# Side-chain changes in a minibinder against DNA polymerase beta subunit

A loop tyrosine, set between a lysine and a serine, distinguished the site studied on DNA polymerase beta subunit. The site also included a proline-phenylalanine-isoleucine stretch and several acidic residues. The binder was a helical protein of 64 residues.

Target sequence: MTKLSISNSDKKILEQILSKYPYRFYAYGSRTKGTARKYSDLDLCYQEEIPSYVLIEIKKDLEESNLPFIVELVNWKYMRPTFQKMIKKDLLPLS

Starting binder: SRERNAELAARLRRLIDRLLKKTGDPARAARYRRRIDEALRVDPDESSEFLREIYRDLKRDLAQ

The predicted pose of the binder on its target:
């Protein structure tokens, strides 16, 4: 199953925050692979250009939320090409 | 990595400041600060895991 390894209540919080912004986010990493630990980060990437002041707002909303883990936001464009190739088929759209 | 741990520790200290303002509980803040200091005394991979555990605990405390 290609499901995000987080609780339903955490998923709801995440979706409420991300839906405020007109951008698409994708999960990758341990929480999409079934290898996440209790405290594992949630790794997200985006492919659209997001203005830096908006990124600051998104990061602030995530930090101020009740999510119990770190959410990492990474611009797809700055990922190493070999890493992009490795994860591309497994990106999980969040909204 | 050691740089990532320093960044996380700084984030944790800001969360502790918010917890102290919210709860007025200096003993709890001091215990969290001590946990950070202790977490940073081991190798970076172990430190990373301990710091993330503290993050989760702080977020749960702040949510109450």
């Amino acid at each position: 199953m290609t499901k995000l390894s987080i609780s339903n209540s955490d998923k709801k919080i995440l979706e409420q925050i991300l839906s405020k912004y007109p951008y698409r986010f994708y999960a990758y990493g341990s929480r999409t692979k079934g290898t996440a630990r209790k405290y594992s980060d949630l790794d997200l990437c985006y492919q659209e250009e997001i203005p830096s002041y908006v990124l600051i707002e998104i990061k602030k909303d995530l930090e101020e939320s009740n999510l119990p883990f770190i959410v990492e936001l990474v611009n797809w464009k700055y990922m190493r090409p070999t890493f992009q190739k490795m994860i591309k088929k497994d990106l999980l759209p969040l909204s | 990595s050691r740089e990532r741990n320093a960044e996380l520790a700084a984030r944790l200290r800001r969360l502790i400041d918010r917890l102290l303002k919210k709860t007025g509980d200096p003993a709890r803040a001091a215990r969290y600060r001590r946990r950070i200091d202790e977490a940073l005394r081991v190798d970076p991979d172990e430190s990373s895991e301990f710091l993330r555990e503290i993050y989760r605990d702080l977020k749960r405390d702040l949510a109450q």

The binder met the target through its first and third helices. Each variant was built on, and compared with, the best design so far, called the parent sequence. All structures and outcomes were computed, and none was measured in an experiment. Every mutated residue belonged to the binder.

## Tyr55 to Glu and Arg56 to His

Mutating Tyr55 to Glu and Arg56 to His, both in helix 3, was predicted to destabilize the complex greatly. Tyr55 had hydrogen-bonded to target Glu63 and rested against Pro68, Phe69 and Ile70, while Arg56 had touched target Lys38, Tyr39 and Pro68. The variant could not be docked reliably. A carboxylate plausibly suited neither the nonpolar patch nor Glu63, although the two mutations were not separated here.

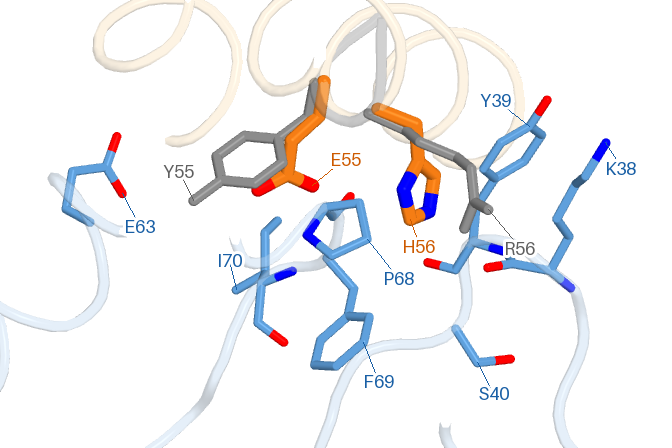
Tyr55 to Glu and Arg56 to His, overlaid on the earlier pose near target Tyr39, Glu63 and Pro68, with old side chains gray, new ones orange and target residues blue. Here and below, any dashes link polar atoms that lie close in one sampled model; the text goes by what most predictions agree on, which may be fewer bonds.

## Tyr55 to Val

With Tyr55 changed to Val, the design scored below the parent sequence, and its placement was uncertain. Valine is nonpolar but short, and probably could not cover target Pro68, Phe69 and Ile70 as the ring had. It also lacked the hydroxyl that had bonded to target Glu63.

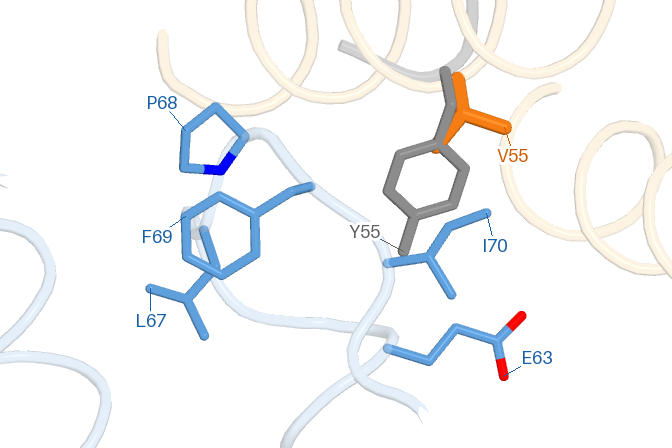
Tyr55 to Val beside target Glu63, Pro68, Phe69 and Ile70.

## Arg11 to Gly

Replacing Arg11 with Gly in helix 1 was predicted to destabilize the complex. The arginine had formed a salt bridge with target Glu63, and no dependable pose emerged without it. Glycine removed the charge and may also have loosened the helix.

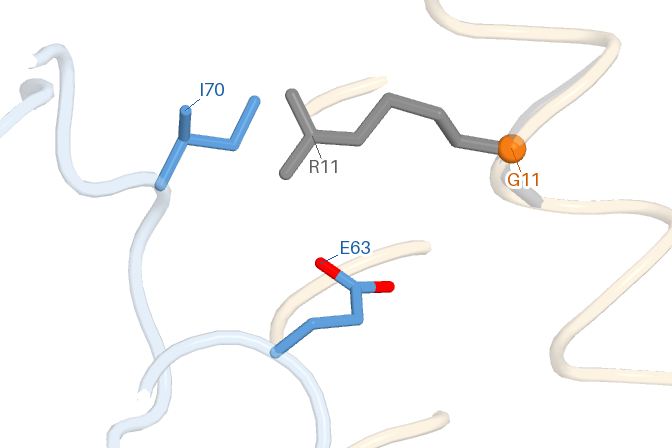
Arg11 to Gly, overlaid on the earlier pose near target Glu63 and Ile70.

## Arg11 to Glu

The Arg11 to Glu variant scored far below the parent sequence. Its binding geometry was also unresolved, but an acid in place of the salt-bridging arginine would face target Glu63. Repulsion could explain why reversing the charge cost more than removing it.

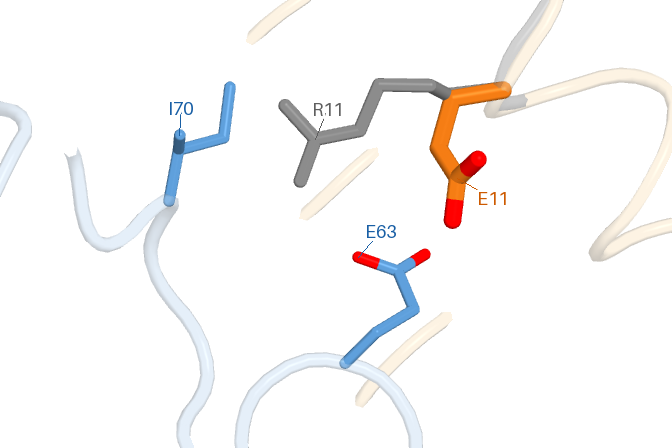
Arg11 to Glu, overlaid on the earlier pose near target Glu63 and Ile70.

## Arg56 to His

On its own, Arg56 to His was predicted to stabilize the complex greatly. Histidine kept the contacts with target Tyr39 and Pro68 but no longer reached Lys38. A compact, mostly neutral ring probably suited those cyclic side chains while taking positive charge away from the lysine. The result also implicated Glu55 in the earlier double mutation. This variant became the parent sequence.

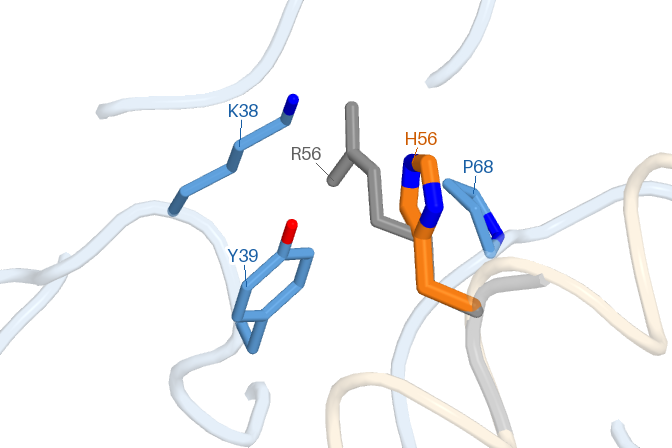
Arg56 to His among target Lys38, Tyr39 and Pro68.

## Glu53 to Met and His56 to Glu

Combining Glu53 to Met with His56 to Glu gave a score far below the parent sequence. Both original residues had leaned on target Tyr39, and His56 also on Pro68. The variant had no trustworthy pose. Losing the histidine ring or the acid at position 53 could have been responsible.

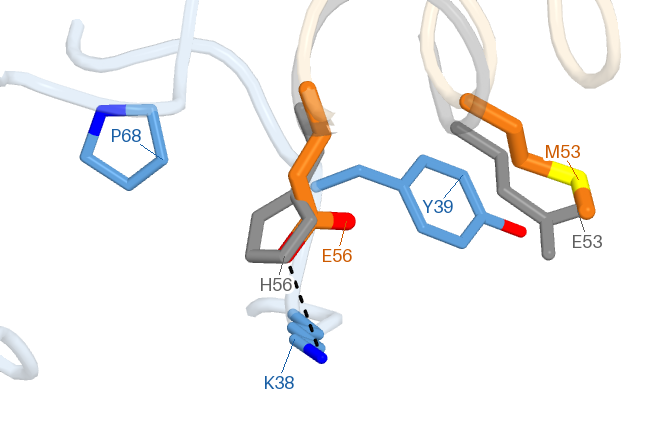
Glu53 to Met and His56 to Glu near target Lys38, Tyr39 and Pro68.

## Tyr55 to Phe

Changing Tyr55 to Phe left the predicted stability essentially unchanged. Phenylalanine gave up the hydrogen bond and other contact with target Glu63 but still lay against Pro68, Phe69 and Ile70. Together with the valine result, this suggested that the ring mattered more than the hydroxyl. Tyr55 was retained.

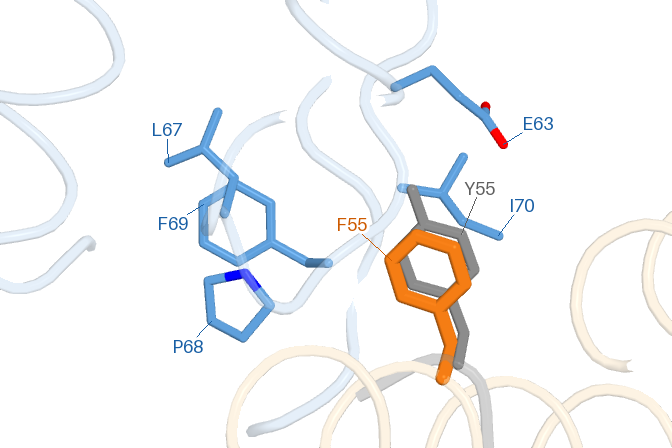
Tyr55 to Phe beside target Glu63, Pro68, Phe69 and Ile70.

## Arg52 to His and Glu53 to Lys

A large destabilization was predicted when Arg52 became His and Glu53 became Lys. In helix 3, Arg52 had made a salt bridge with target Asp41 and touched Ile70, whereas histidine offered only a hydrogen bond to Asp41. Lys53 still met target Tyr39 but brought positive charge toward a loop that already carried Arg37 and Lys38. Either change could have contributed.

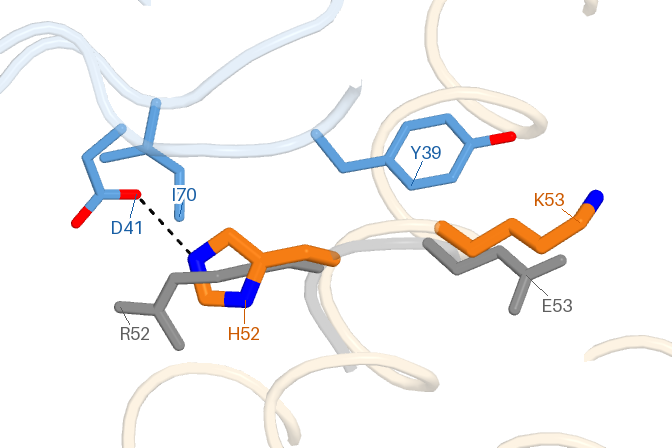
Arg52 to His and Glu53 to Lys near target Tyr39, Asp41 and Ile70.

## Leu8 to Gln

Leu8 to Gln, in helix 1, scored far below the parent sequence. Glutamine still touched target Ile70, but binder Arg11 lost its salt bridge with target Glu63, and binder Tyr55 lost its hydrogen bond and packing there. A polar amide against the isoleucine apparently disturbed the neighbouring interface.

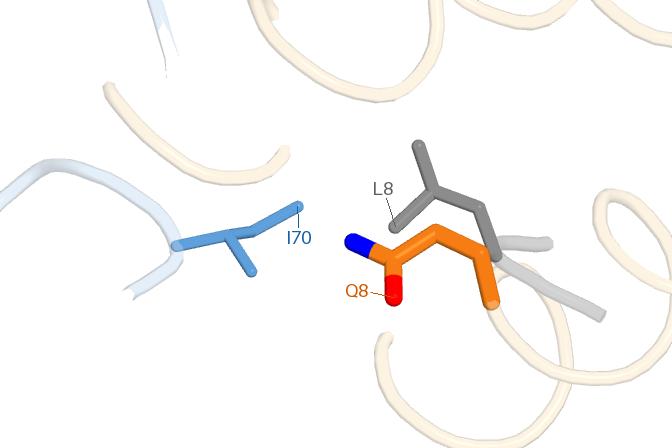
Leu8 to Gln against target Ile70.

## Arg11 to Asn

Substituting Asn for Arg11 was predicted to destabilize the complex. Arginine had paired with target Glu63 and, in this parent sequence, also touched Ile70. The shorter, neutral asparagine only grazed Glu63, and binder Tyr55 no longer packed against that glutamate. As with glycine and glutamate, the loss pointed to a need for reach and positive charge.

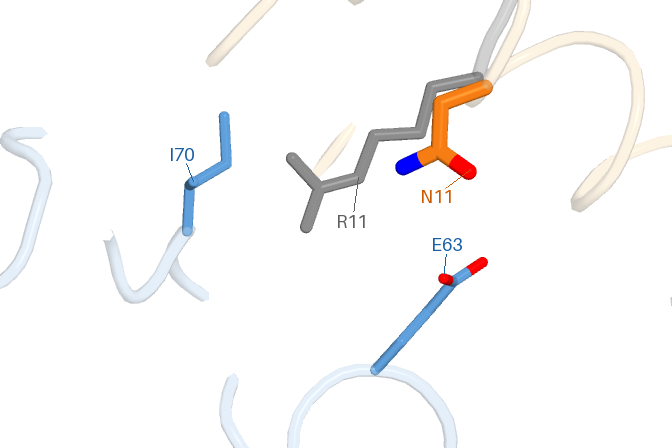
Arg11 to Asn near target Glu63 and Ile70.

## Arg52 to Lys and Lys59 to Phe

The variant carrying Arg52 to Lys and Lys59 to Phe scored far below the parent sequence and could not be positioned with confidence. Lys59, in helix 3, had hydrogen-bonded to the backbone of target Glu63, Ser65 and Leu67, where a helix gives way to a loop. Phenylalanine cannot donate such bonds. Lys52 kept the charge that had paired with target Asp41 but lacked arginine's broad guanidinium group, so neither mutation could be excluded.

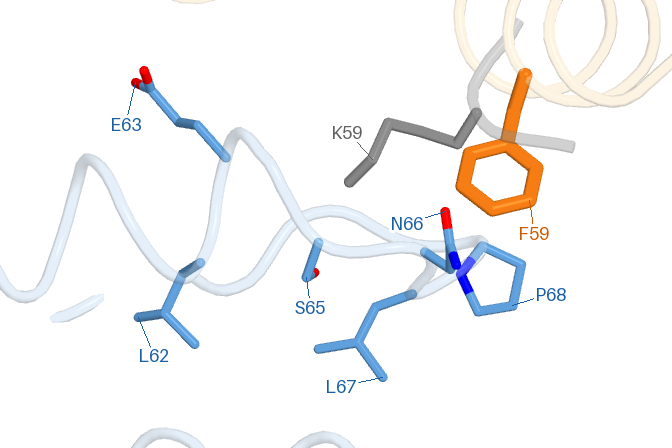
Lys59 to Phe near target Glu63, Ser65, Leu67 and Pro68.

## Leu12 to Ile and Leu58 to Val

Together, Leu12 to Ile in helix 1 and Leu58 to Val in helix 3 were predicted to stabilize the complex. Neither position touched the target consistently before or after, so the contacts did not explain the gain. Altered packing within the binder was one possibility. Both mutations entered the parent sequence.

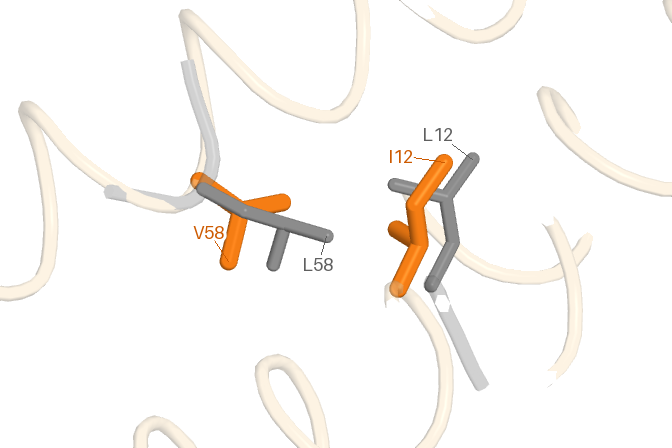
Leu12 to Ile and Leu58 to Val, with no target residue close enough to be drawn.

## Arg18 to Lys and Ala63 to Leu

Arg18 to Lys, paired with Ala63 to Leu, scored far below the parent sequence. In helix 1, Arg18 had rested on target Glu64, which lysine scarcely reached. At the end of helix 3, leucine touched target Asn66 just as alanine had. The thinner contact with Glu64, or added bulk beside a polar loop residue, may have caused the loss.

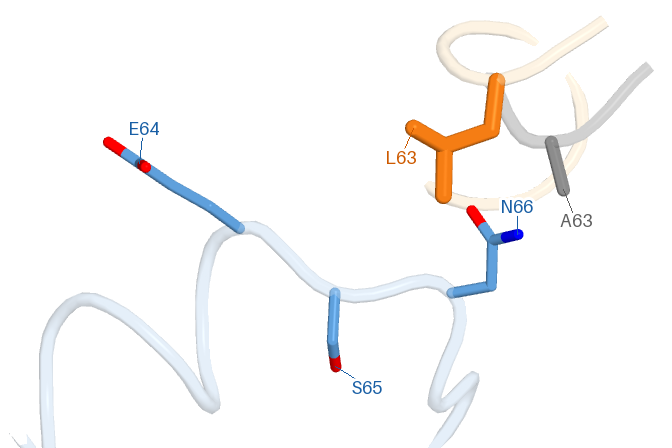
Ala63 to Leu near target Glu64, Ser65 and Asn66.

## His56 to Arg

Reverting His56 to Arg was predicted to destabilize the complex. Arginine kept the contacts with target Tyr39 and Pro68, and binder Arg52 gained one with Tyr39, but the restored positive charge sat close to target Lys38. This supported repulsion as the reason for preferring histidine, and showed that additional contacts need not help.

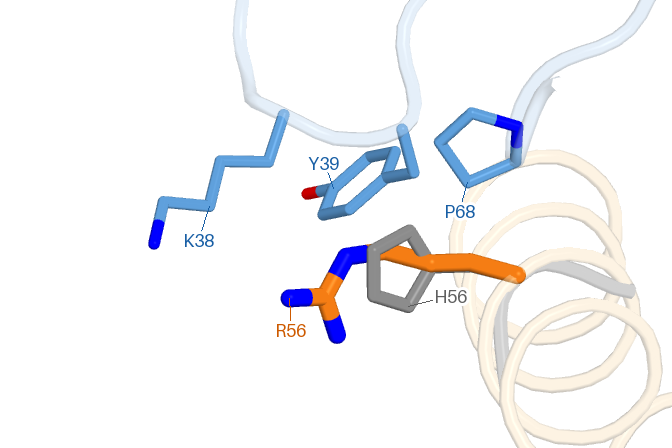
His56 to Arg among target Lys38, Tyr39 and Pro68.

## Leu8 to Ile

Exchanging Leu8 for Ile raised the score above that of the parent sequence. Both isomers lay against target Ile70, and binder Arg52 gained packing against target Asp41. Unlike glutamine, isoleucine kept this contact nonpolar, and its different branching may have improved the fit. The mutation was carried forward.

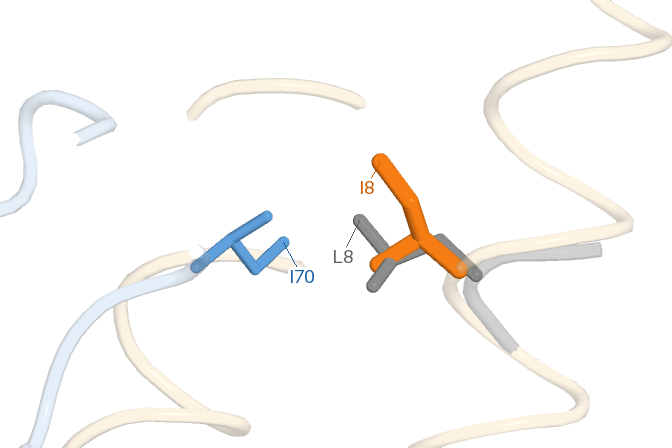
Leu8 to Ile against target Ile70.

## Leu15 to Ile

The Leu15 to Ile variant scored about level with the parent sequence. This helix 1 position went from brushing target Glu63 to resting against it, and binder Arg18 gained a hydrogen bond to the backbone of target Glu64. These additions brought no evident benefit, and Leu15 stayed.

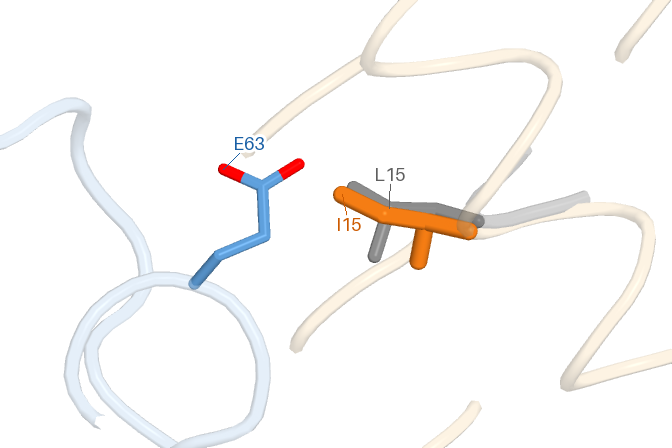
Leu15 to Ile beside target Glu63.

## Glu53 to Asp

Shortening Glu53 to Asp was predicted to destabilize the complex greatly. Aspartate still touched target Tyr39. Elsewhere, binder Arg52 lost its packing against target Asp41, while binder Arg11 gained a salt bridge with target Glu72. These shifts did not readily explain so large a loss. Because the charge was unchanged, glutamate's extra length or greater helix propensity probably mattered.

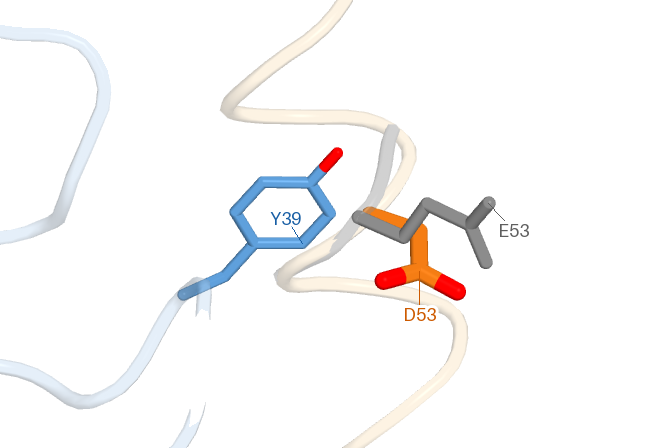
Glu53 to Asp beside target Tyr39.

## Asp43 to Pro

Mutating Asp43 to Pro made no appreciable difference to the predicted stability. Neither residue made lasting contact with the target, and this binder loop apparently accommodated proline's restricted backbone. The parent sequence was kept.

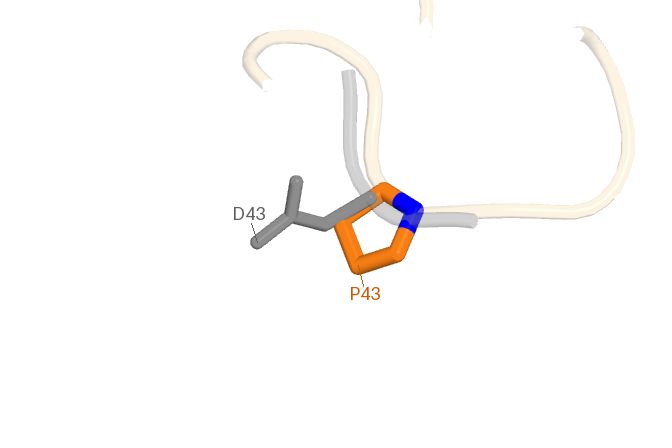
Asp43 to Pro, with no target residue close enough to be drawn.

## Phe50 to Arg

With Phe50 replaced by Arg, the design scored on a par with the parent sequence. This helix 3 position had no persistent target contact in either form, which probably explained its tolerance of so different a side chain. The mutation was not adopted.

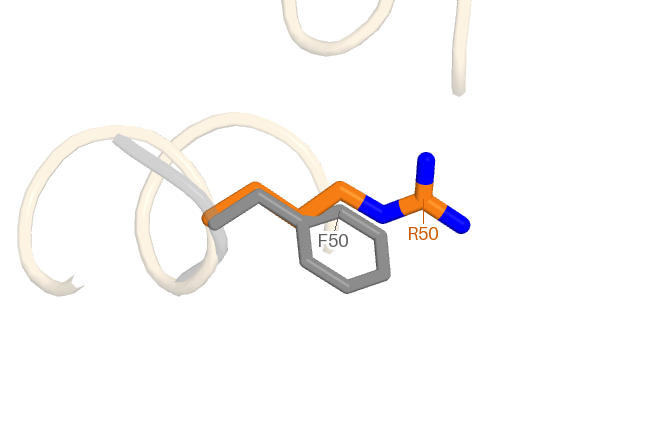
Phe50 to Arg, with no target residue close enough to be drawn.

## The resulting design and the target's preferences

The best design carried Leu8 to Ile, Leu12 to Ile, Arg56 to His and Leu58 to Val. It scored far above the starting binder, and its interface was predicted with confidence.

Final binder: SRERNAEIAARIRRLIDRLLKKTGDPARAARYRRRIDEALRVDPDESSEFLREIYHDVKRDLAQ

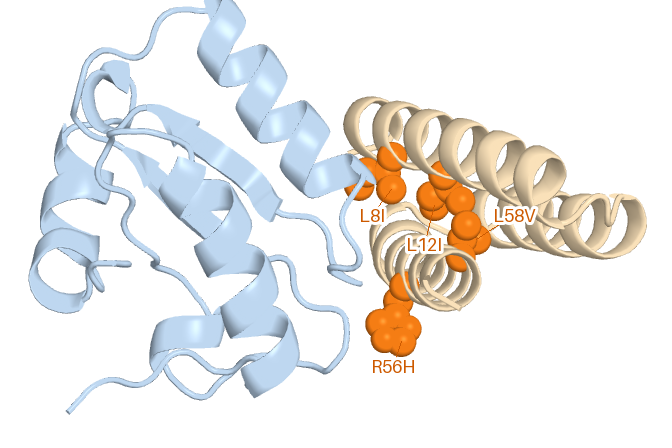
The final complex, with the target pale blue, the binder pale orange and side chains that differ from the start shown as orange spheres.

The predictions favored a nonpolar centre with well-placed charges around it. Binder position 55 called for an aromatic ring, Tyr or Phe, over target Pro68, Phe69 and Ile70. Position 8 called for an aliphatic side chain against target Ile70, with Ile preferred to Leu. Arginine was favored at position 11, opposite target Glu63. Beside target Tyr39, the preferred residues were histidine at position 56 and glutamate at position 53.

Evidence from paired mutations was less direct. It supported keeping binder Arg52 against target Asp41, Lys59 against the target backbone, Arg18 beside target Glu64 and Ala63 beside target Asn66, as well as the internal pair Ile12 and Val58. Salt bridges from binder Arg4 to target Glu72 and from binder Glu49 to target Arg37 appeared in both the starting and final models but were not tested.

The predictions disfavored acids facing target Glu63, arginine at position 56 near target Lys38, a polar residue at position 8, and shortened side chains at positions 11, 53 and 55.